Designing a minibinder for a DUF5606 domain-containing protein

The target is a DUF5606 domain-containing protein from a Saprospirales bacterium.

Target sequence: MKKVNFEDLISVSGMPGLFKMVANRPNGLIVENPVDGKRKFCSLRKHQFTPLAGVSIYTMTDATPIPDILKILHQIDQREETTVSDKISTDDQRTIFEEAVPDYDPDRVSSGDIKKVIKWYCFLRETEIIDFDSLAEEEE

Starting binder sequence: SRDSLEYLVKARYNTKDGPVEVATNFLYYPGESRKEIVRKLARENGISDDVDYRRVALDMTTIPPQ

Backbone model:
Amino acid sequence: MKKVNFEDLISVSGMPGLFKMVANRPNGLIVENPVDGKRKFCSLRKHQFTPLAGVSIYTMTDATPIPDILKILHQIDQREETTVSDKISTDDQRTIFEEAVPDYDPDRVSSGDIKKVIKWYCFLRETEIIDFDSLAEEEE
Amino acid sequence: SRDSLEYLVKARYNTKDGPVEVATNFLYYPGESRKEIVRKLARENGISDDVDYRRVALDMTTIPPQ
């Protein structure tokens, strides 16, 4: 099984899971399914692309980058009495998310945003394409 | 490279003089880190001072072709 760099991860609208960015093309993107290595052209006419490196979650004063959140969700998920899942209730998802990002801004961060981040975590946990412990921010 | 894609990027920088918000078209190349993105965007928009780039709010999504 091959690890993927976090900076290569992208969400593609209308397609479940996450993909590795391979190459830009005119009017689209070649992506790779990180599990089976199969590549596909995804058209900008049919899809929107969201690199995970280009997303952060608003907090009351600033923001928390996605890899920080993913690392904390992994730590929470390692506890025997806790399971991080996108299949639990919205209220339970919020409770878990509040533990991971206690200062998140509820006026800017929707329940849909919370579910999306949790879905990304669950995909990454299940596929094992990243090392959660190595999701450390580069110091300046 | 000719193989960039254009994104709509929304960002909020907390500067010493208060928050600065940017919403602009941005050329993104596969593999650029969040740190590279926020620094490049700041440079292109004249945001140069004492900013904690780790705490920049960022949201980017591709722009459909015309």

All structures and binding effects here are computed predictions, and none is an experimental measurement.

1. What do p.Arg12Lys, in the binder's first strand, and p.Glu32Met, in a loop, do together? They give a better predicted binder, which becomes the running best. Lys12 still rests against target Tyr58 and near the like charge of Arg108, but lacks arginine's hydrogen bond to the backbone of target Asp62. Met32, like the glutamate, only grazes target Glu7 and Ala53. These contacts do not explain the gain.

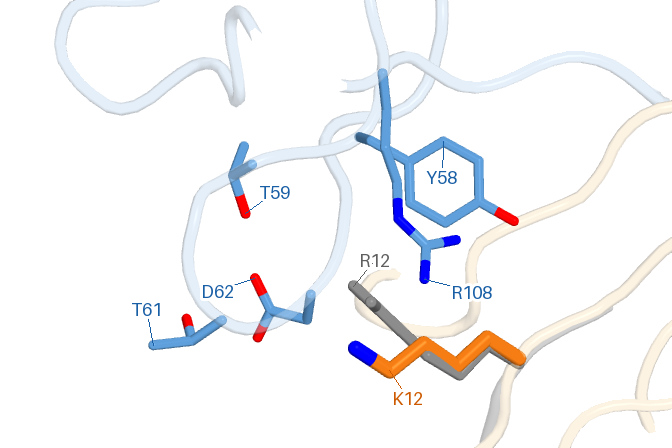
Binder p.Arg12Lys near target Tyr58, Asp62 and Arg108, with the old side chain gray, the new one orange and target residues blue. Dashes in these pictures mark polar contacts in a single prediction; only those that persist from model to model count as bonds in the text.

2. How does the running best respond to p.Ala57Leu, in the third strand, with p.Pro65Glu, near the tail? It comes out behind in the prediction. Leu57 adds target Ala63 to its contact with Tyr58, while Glu65 keeps target Leu44 but loses Arg45. Binder Lys12 also leaves target Tyr58, and binder Glu21 loses its salt bridge to Arg108, so the larger leucine may be displacing its neighbors.

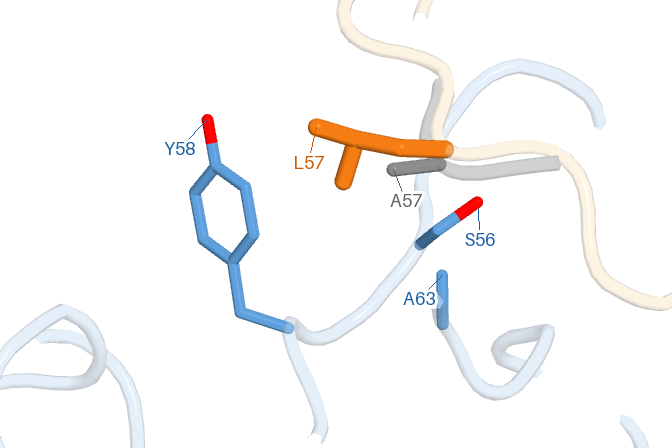
Binder p.Ala57Leu beside target Ser56, Tyr58 and Ala63.

3. What follows from p.Leu5Ser, in the first strand, with p.Arg54Phe, in a loop? A large predicted loss follows, and the binder can no longer be placed reliably. Leu5 lies against target Asn24 and Leu44, and Arg54 forms a salt bridge with target Asp68. Serine offers little nonpolar surface and phenylalanine has no charge, so either could be responsible.

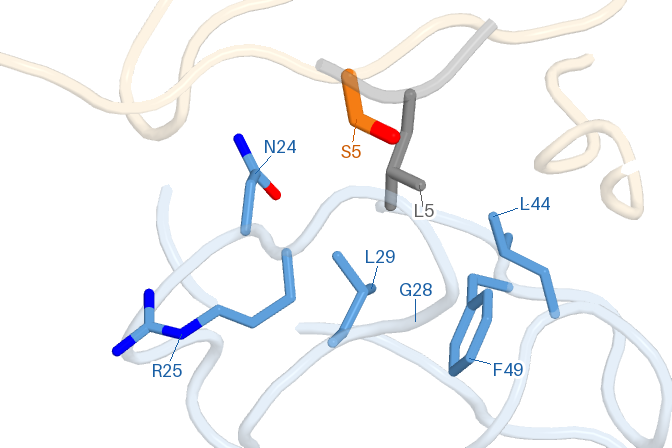
Binder p.Leu5Ser among target Asn24, Leu29, Leu44 and Phe49.

4. What about p.Met60Tyr alone, in the third strand? It is predicted to be severely damaging, leaving the binding arrangement uncertain. Met60 nestles against target Pro51 and Gly54, and its backbone hydrogen-bonds to that of Gly54. A rigid ring probably cannot fit where the flexible methionine does.

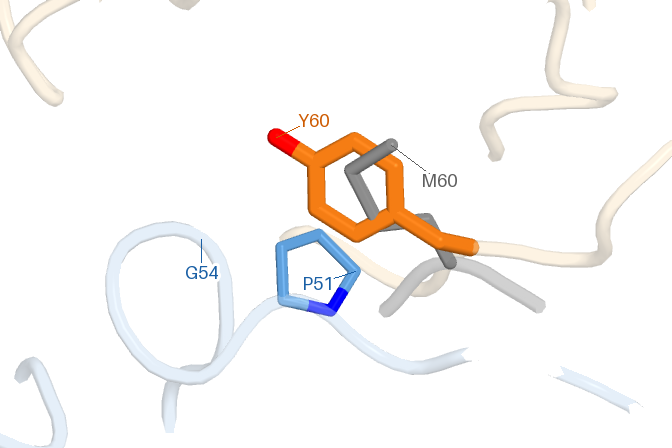
Binder p.Met60Tyr next to target Pro51 and Gly54.

5. How do p.Leu5Asn and the loop change p.Arg55Val fare? They come out far behind in the prediction, with no dependable complex. Asparagine puts a polar group where leucine meets target Leu44, and valine cannot reproduce Arg55's salt bridge to target Asp62. This step cannot separate the two effects.

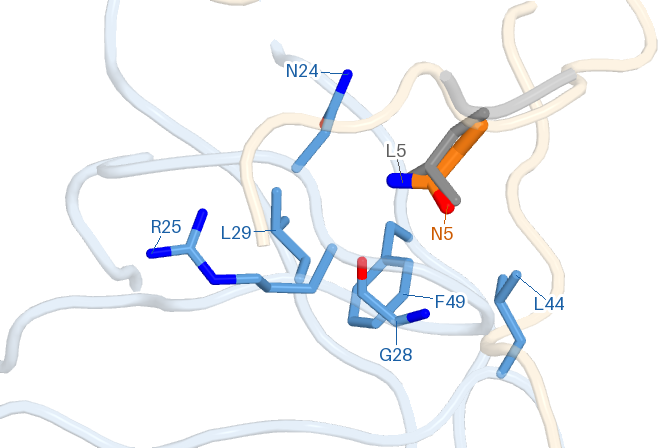
Binder p.Leu5Asn, laid onto the earlier design's pose, near target Asn24, Leu29 and Leu44.

6. What is the effect of p.Ser4Ala, in the first strand, with p.Leu58Arg, in the third? The pair is predicted to diminish binding sharply, and no trustworthy placement emerges. Ser4 only brushes target Asn24, whereas Leu58 sits against target Gly54 and makes backbone hydrogen bonds with Ser56. A long, charged side chain at this close approach is the likelier cause.

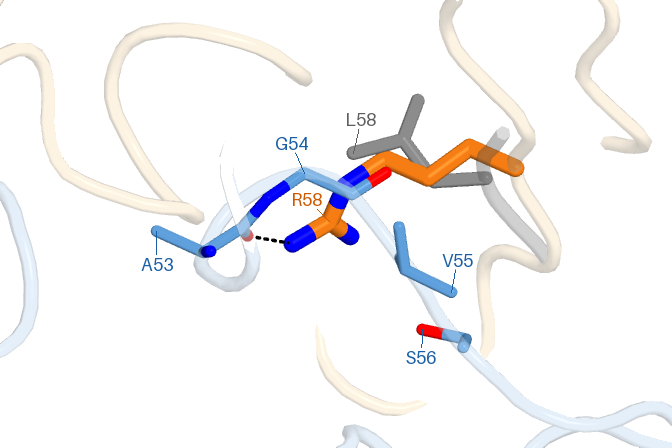
Binder p.Leu58Arg beside target Ala53, Gly54, Val55 and Ser56.

7. Where does p.Leu5Thr with the third-strand change p.Thr61Leu leave the design? It is a poorer predicted binder. Thr5 hydrogen-bonds to target Asn24 and touches Leu29 and Leu44. Leu61 stays against target Gln48 but, having no hydroxyl, gives up threonine's hydrogen bond to target Thr50. Binder Met60 gains a backbone bond to that residue while losing target Pro51. The new bonds seem not to repay what is lost.

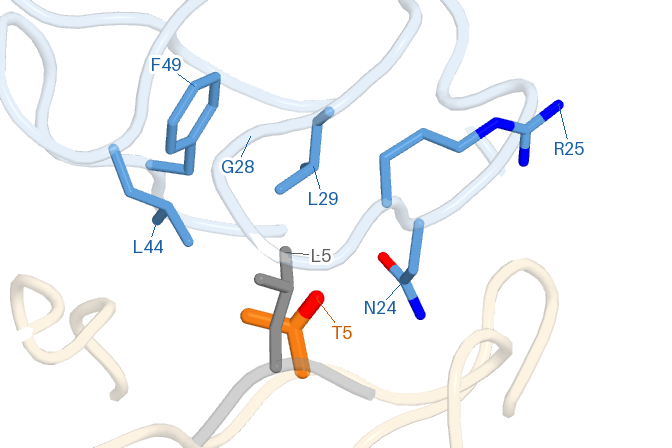
Binder p.Leu5Thr among target Asn24, Leu29, Leu44 and Phe49.

8. What happens with p.Arg54Tyr and p.Ala57Val? The predicted loss is large, and the binder's position becomes doubtful. Tyrosine cannot supply the charge that pairs with target Asp68, and valine adds branched bulk where alanine meets target Tyr58. Both are plausible causes.

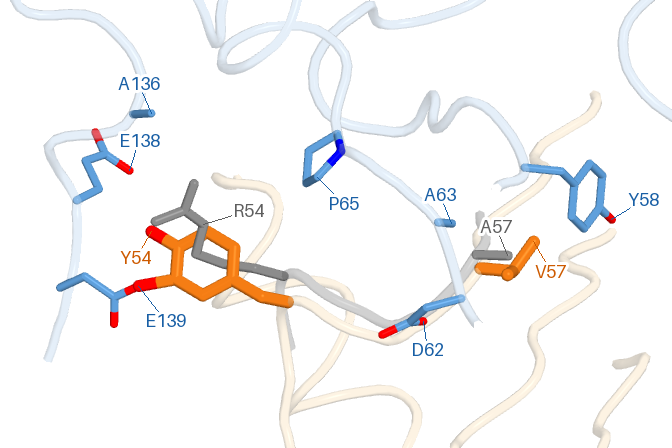
Binder p.Arg54Tyr and p.Ala57Val with target Tyr58, Asp62, Ala63 and Pro65.

9. How does p.Ile37Val, in the helix, combine with p.Leu58Phe? The result is a much poorer predicted binder. Ile37 has only a faint contact with target Ala53 and Gly54, and valine makes no lasting one. Phe58 remains against target Gly54 and keeps the backbone pairing with Ser56, though a further hydrogen bond to that residue disappears. The ring may strain the fit, but these small differences hardly explain so large a drop.

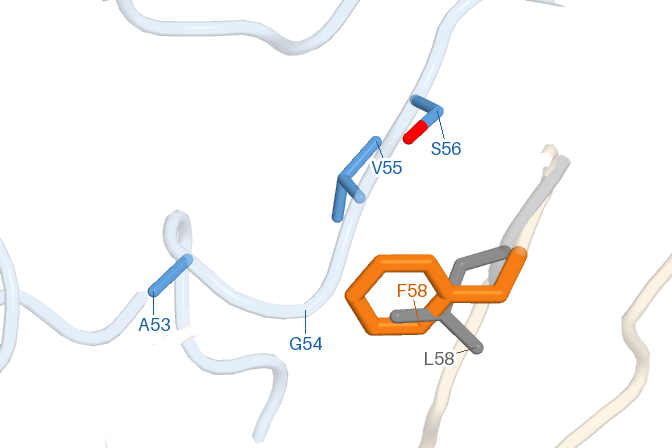
Binder p.Leu58Phe beside target Gly54, Val55 and Ser56.

10. What comes of p.Glu21Asp, in the second strand, with p.Ala57Arg? They are predicted to diminish binding. The shorter Asp21 loses the salt bridge to target Arg108. Arg57 touches target Tyr58, Asp62 and Ala63 and hydrogen-bonds to the backbones of Thr59 and Asp62, but brings positive charge near Arg108. As in step 2, binder Lys12 leaves target Tyr58. Repulsion and crowding may outweigh the added contacts.

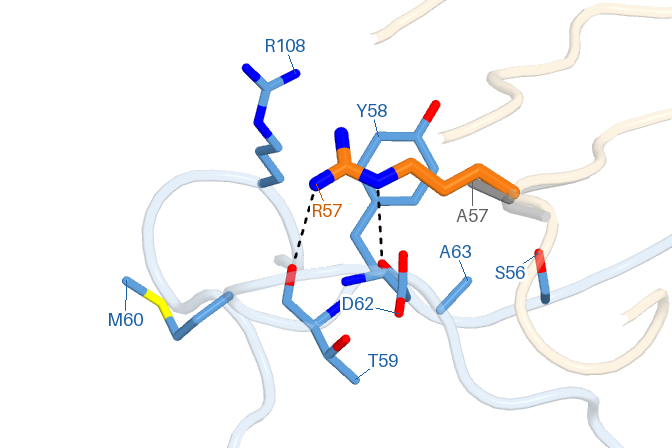
Binder p.Ala57Arg among target Tyr58, Thr59, Asp62, Ala63 and Arg108.

11. What does the prediction make of p.Arg55Ser with p.Leu58Trp? It shows a heavy loss, with no credible docked arrangement. Serine forfeits the salt bridge to target Asp62, and tryptophan is probably too bulky for leucine's place against target Gly54.

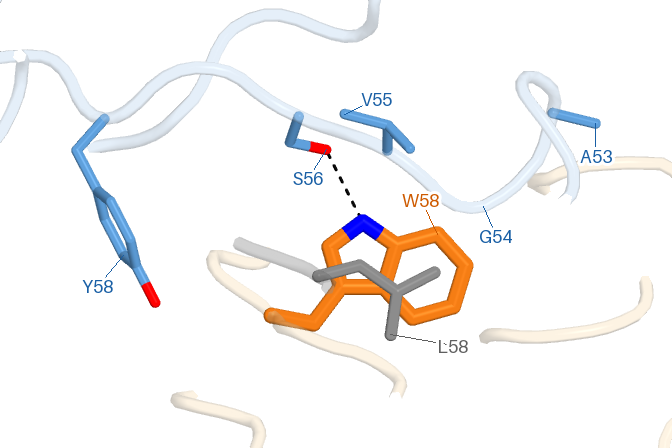
Binder p.Leu58Trp near target Gly54, Ser56 and Tyr58.

12. What do p.Arg34Phe, in the helix, and p.Tyr53Trp, in a loop, bring? They bring a predicted gain, and both join the running best. Arg34 hydrogen-bonds to target Ser56 and the backbone of Val55 and touches Pro65; Phe34 instead lies across target Ala53, Ser56 and Pro65. Position 53 only skims the target's acidic tail with either ring. Elsewhere, binder Asn14 gains a hydrogen bond to target Asp62 and binder Arg54 one to the backbone of Ala136, while binder Glu21, Met60 and Thr61 lose polar links. Covering a largely nonpolar patch with phenylalanine may help, though neither change is tested alone.

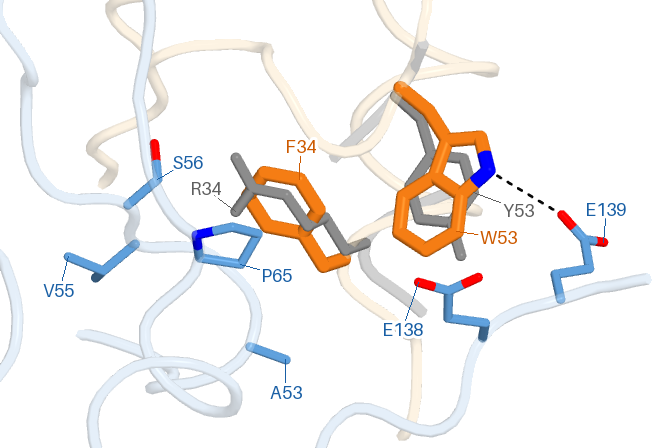
Binder p.Arg34Phe and p.Tyr53Trp with target Ala53, Ser56, Pro65, Glu138 and Glu139.

13. What does the loop change p.Pro30Phe do by itself? It is predicted to boost binding greatly and is carried forward. Proline touches target Met21 and Asn24, while phenylalanine also covers Val22 and Ala23. The broader nonpolar contact with this target strand probably drives the gain, which comes even though binder Leu58 and Thr62 lose hydrogen bonds to the backbones of target Ser56 and Phe49.

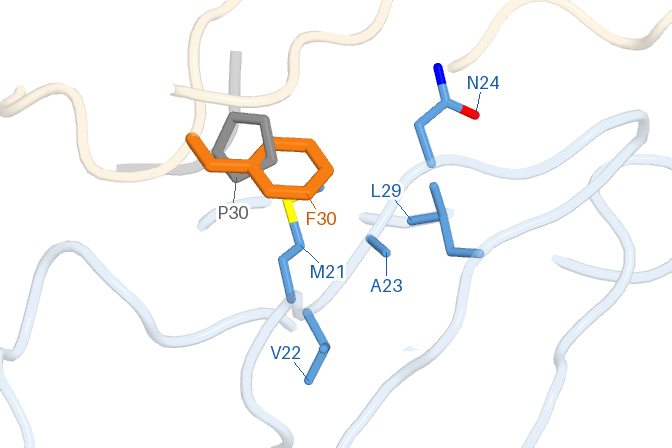
Binder p.Pro30Phe beside target Met21, Val22, Ala23 and Asn24.

14. How does this running best take p.Phe30Gln with p.Arg54Gln? It falls far behind in the prediction. Gln30 touches target Met21 and hydrogen-bonds to its backbone, but leaves Val22, Ala23 and Asn24. Gln54 meets target Glu139 and loses the links to Asp68 and Ala136. Neutral polar groups appear to be poor substitutes for the ring and the charge, although each one's share is unknown.

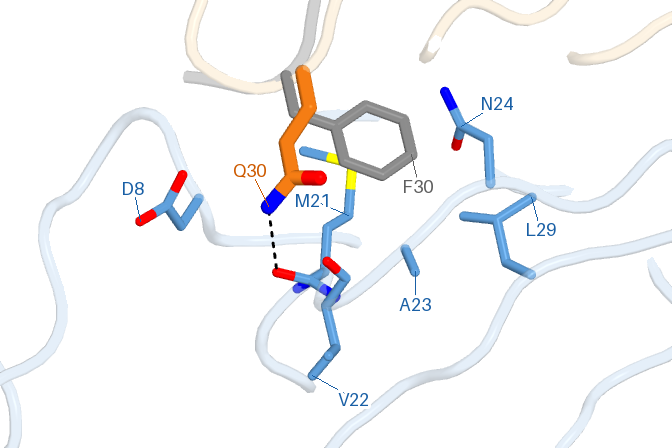
Binder p.Phe30Gln beside target Met21, Val22, Ala23 and Asn24.

15. What results from p.Arg54Phe with the third-strand change p.Thr62Val? The pair is predicted to be very damaging, and the complex is left unresolved. Phenylalanine again removes the charge facing target Asp68. Binder Thr62 lies against target Leu44 and Phe49 and hydrogen-bonds to Gln48; valine has a similar shape but lacks the hydroxyl, which may add to the loss.

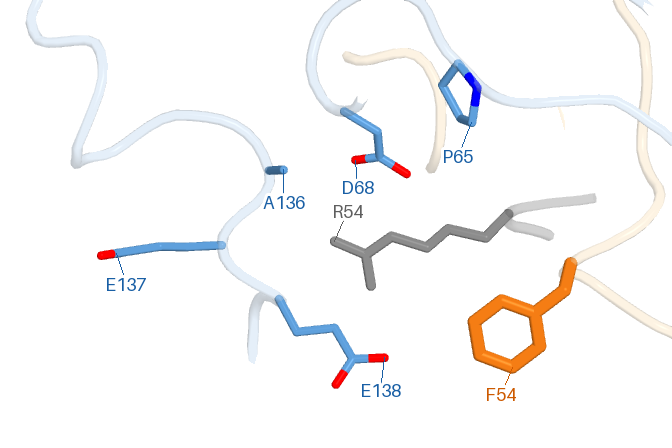
Binder p.Arg54Phe, laid onto the earlier design's pose, near target Pro65, Asp68 and Ala136.

16. What is the effect of p.Leu58Asp alone? It makes a far poorer predicted binder with no convincing placement. Leucine sits against target Gly54 beside a backbone hydrogen bond to Ser56, and burying a carboxylate there is probably costly. With the arginine and aromatic variants, this suggests that both size and nonpolar character matter.

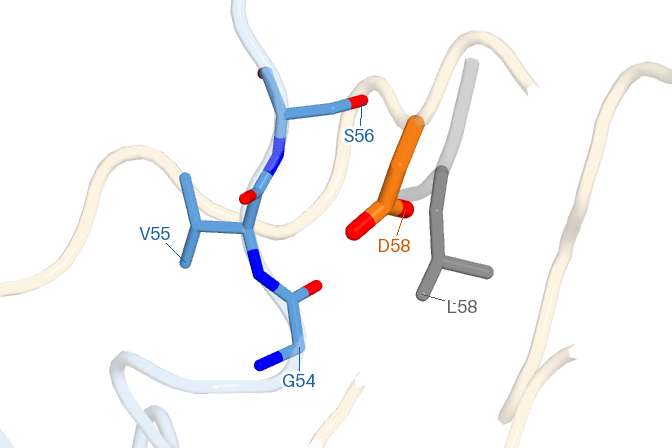
Binder p.Leu58Asp, laid onto the earlier design's pose, beside target Gly54, Val55 and Ser56.

17. How do p.Leu5Val and p.Thr61Asn compare with the running best? They are predicted to be tolerated, with about the same outcome, and are not kept. Val5 touches target Asn24 and Leu29 where leucine touches Leu29 and Leu44, so a nonpolar contact survives. Binder position 61 has only a glancing contact with target Gln48 either way.

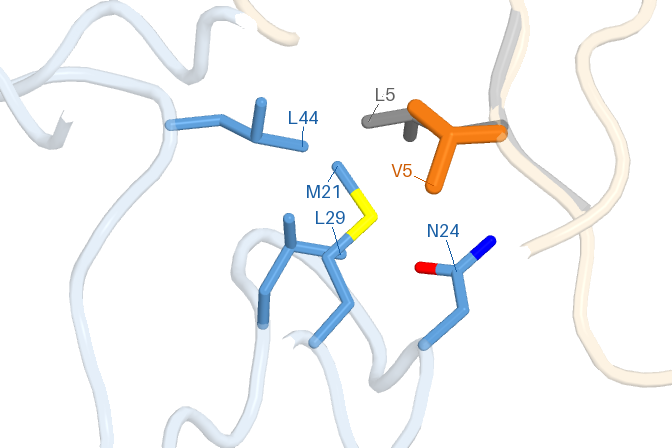
Binder p.Leu5Val among target Met21, Asn24, Leu29 and Leu44.

The best design overall comes from step 13 and carries p.Arg12Lys, p.Pro30Phe, p.Glu32Met, p.Arg34Phe and p.Tyr53Trp. It is a far better predicted binder than the start, with a confidently modelled interface.

Final binder sequence: SRDSLEYLVKAKYNTKDGPVEVATNFLYYFGMSFKEIVRKLARENGISDDVDWRRVALDMTTIPPQ

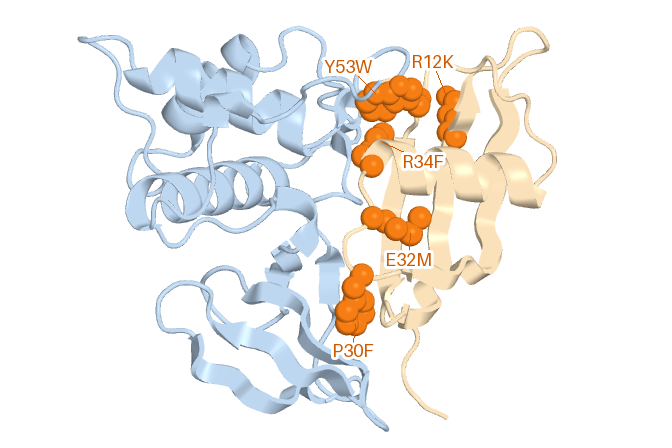
The whole final complex, with the target pale blue, the binder pale orange and side chains that differ from the start as orange spheres.

What does this target want from a binder? The predictions most clearly favor phenylalanine at binder position 30, spread over target Met21 to Asn24. With less certainty, they favor another at 34, over target Ala53, Ser56 and Pro65. Along the binder's third strand they favor a close fit: small Ala57 at target Tyr58, Leu58 and flexible Met60 at Gly54, and Thr62 at Leu44, Gln48 and Phe49. Binder position 5 appears to suit leucine or valine near target Leu29. Binder Arg54 and Arg55 supply positive charge opposite target Asp68 and Asp62, and every design replacing either has a large predicted loss, though always alongside another change.

The predictions argue against aspartate at binder position 58 and tyrosine at 60. Paired changes also count against arginine or aromatic rings at 58, added bulk at 57, polar residues at 5 and glutamine at 30.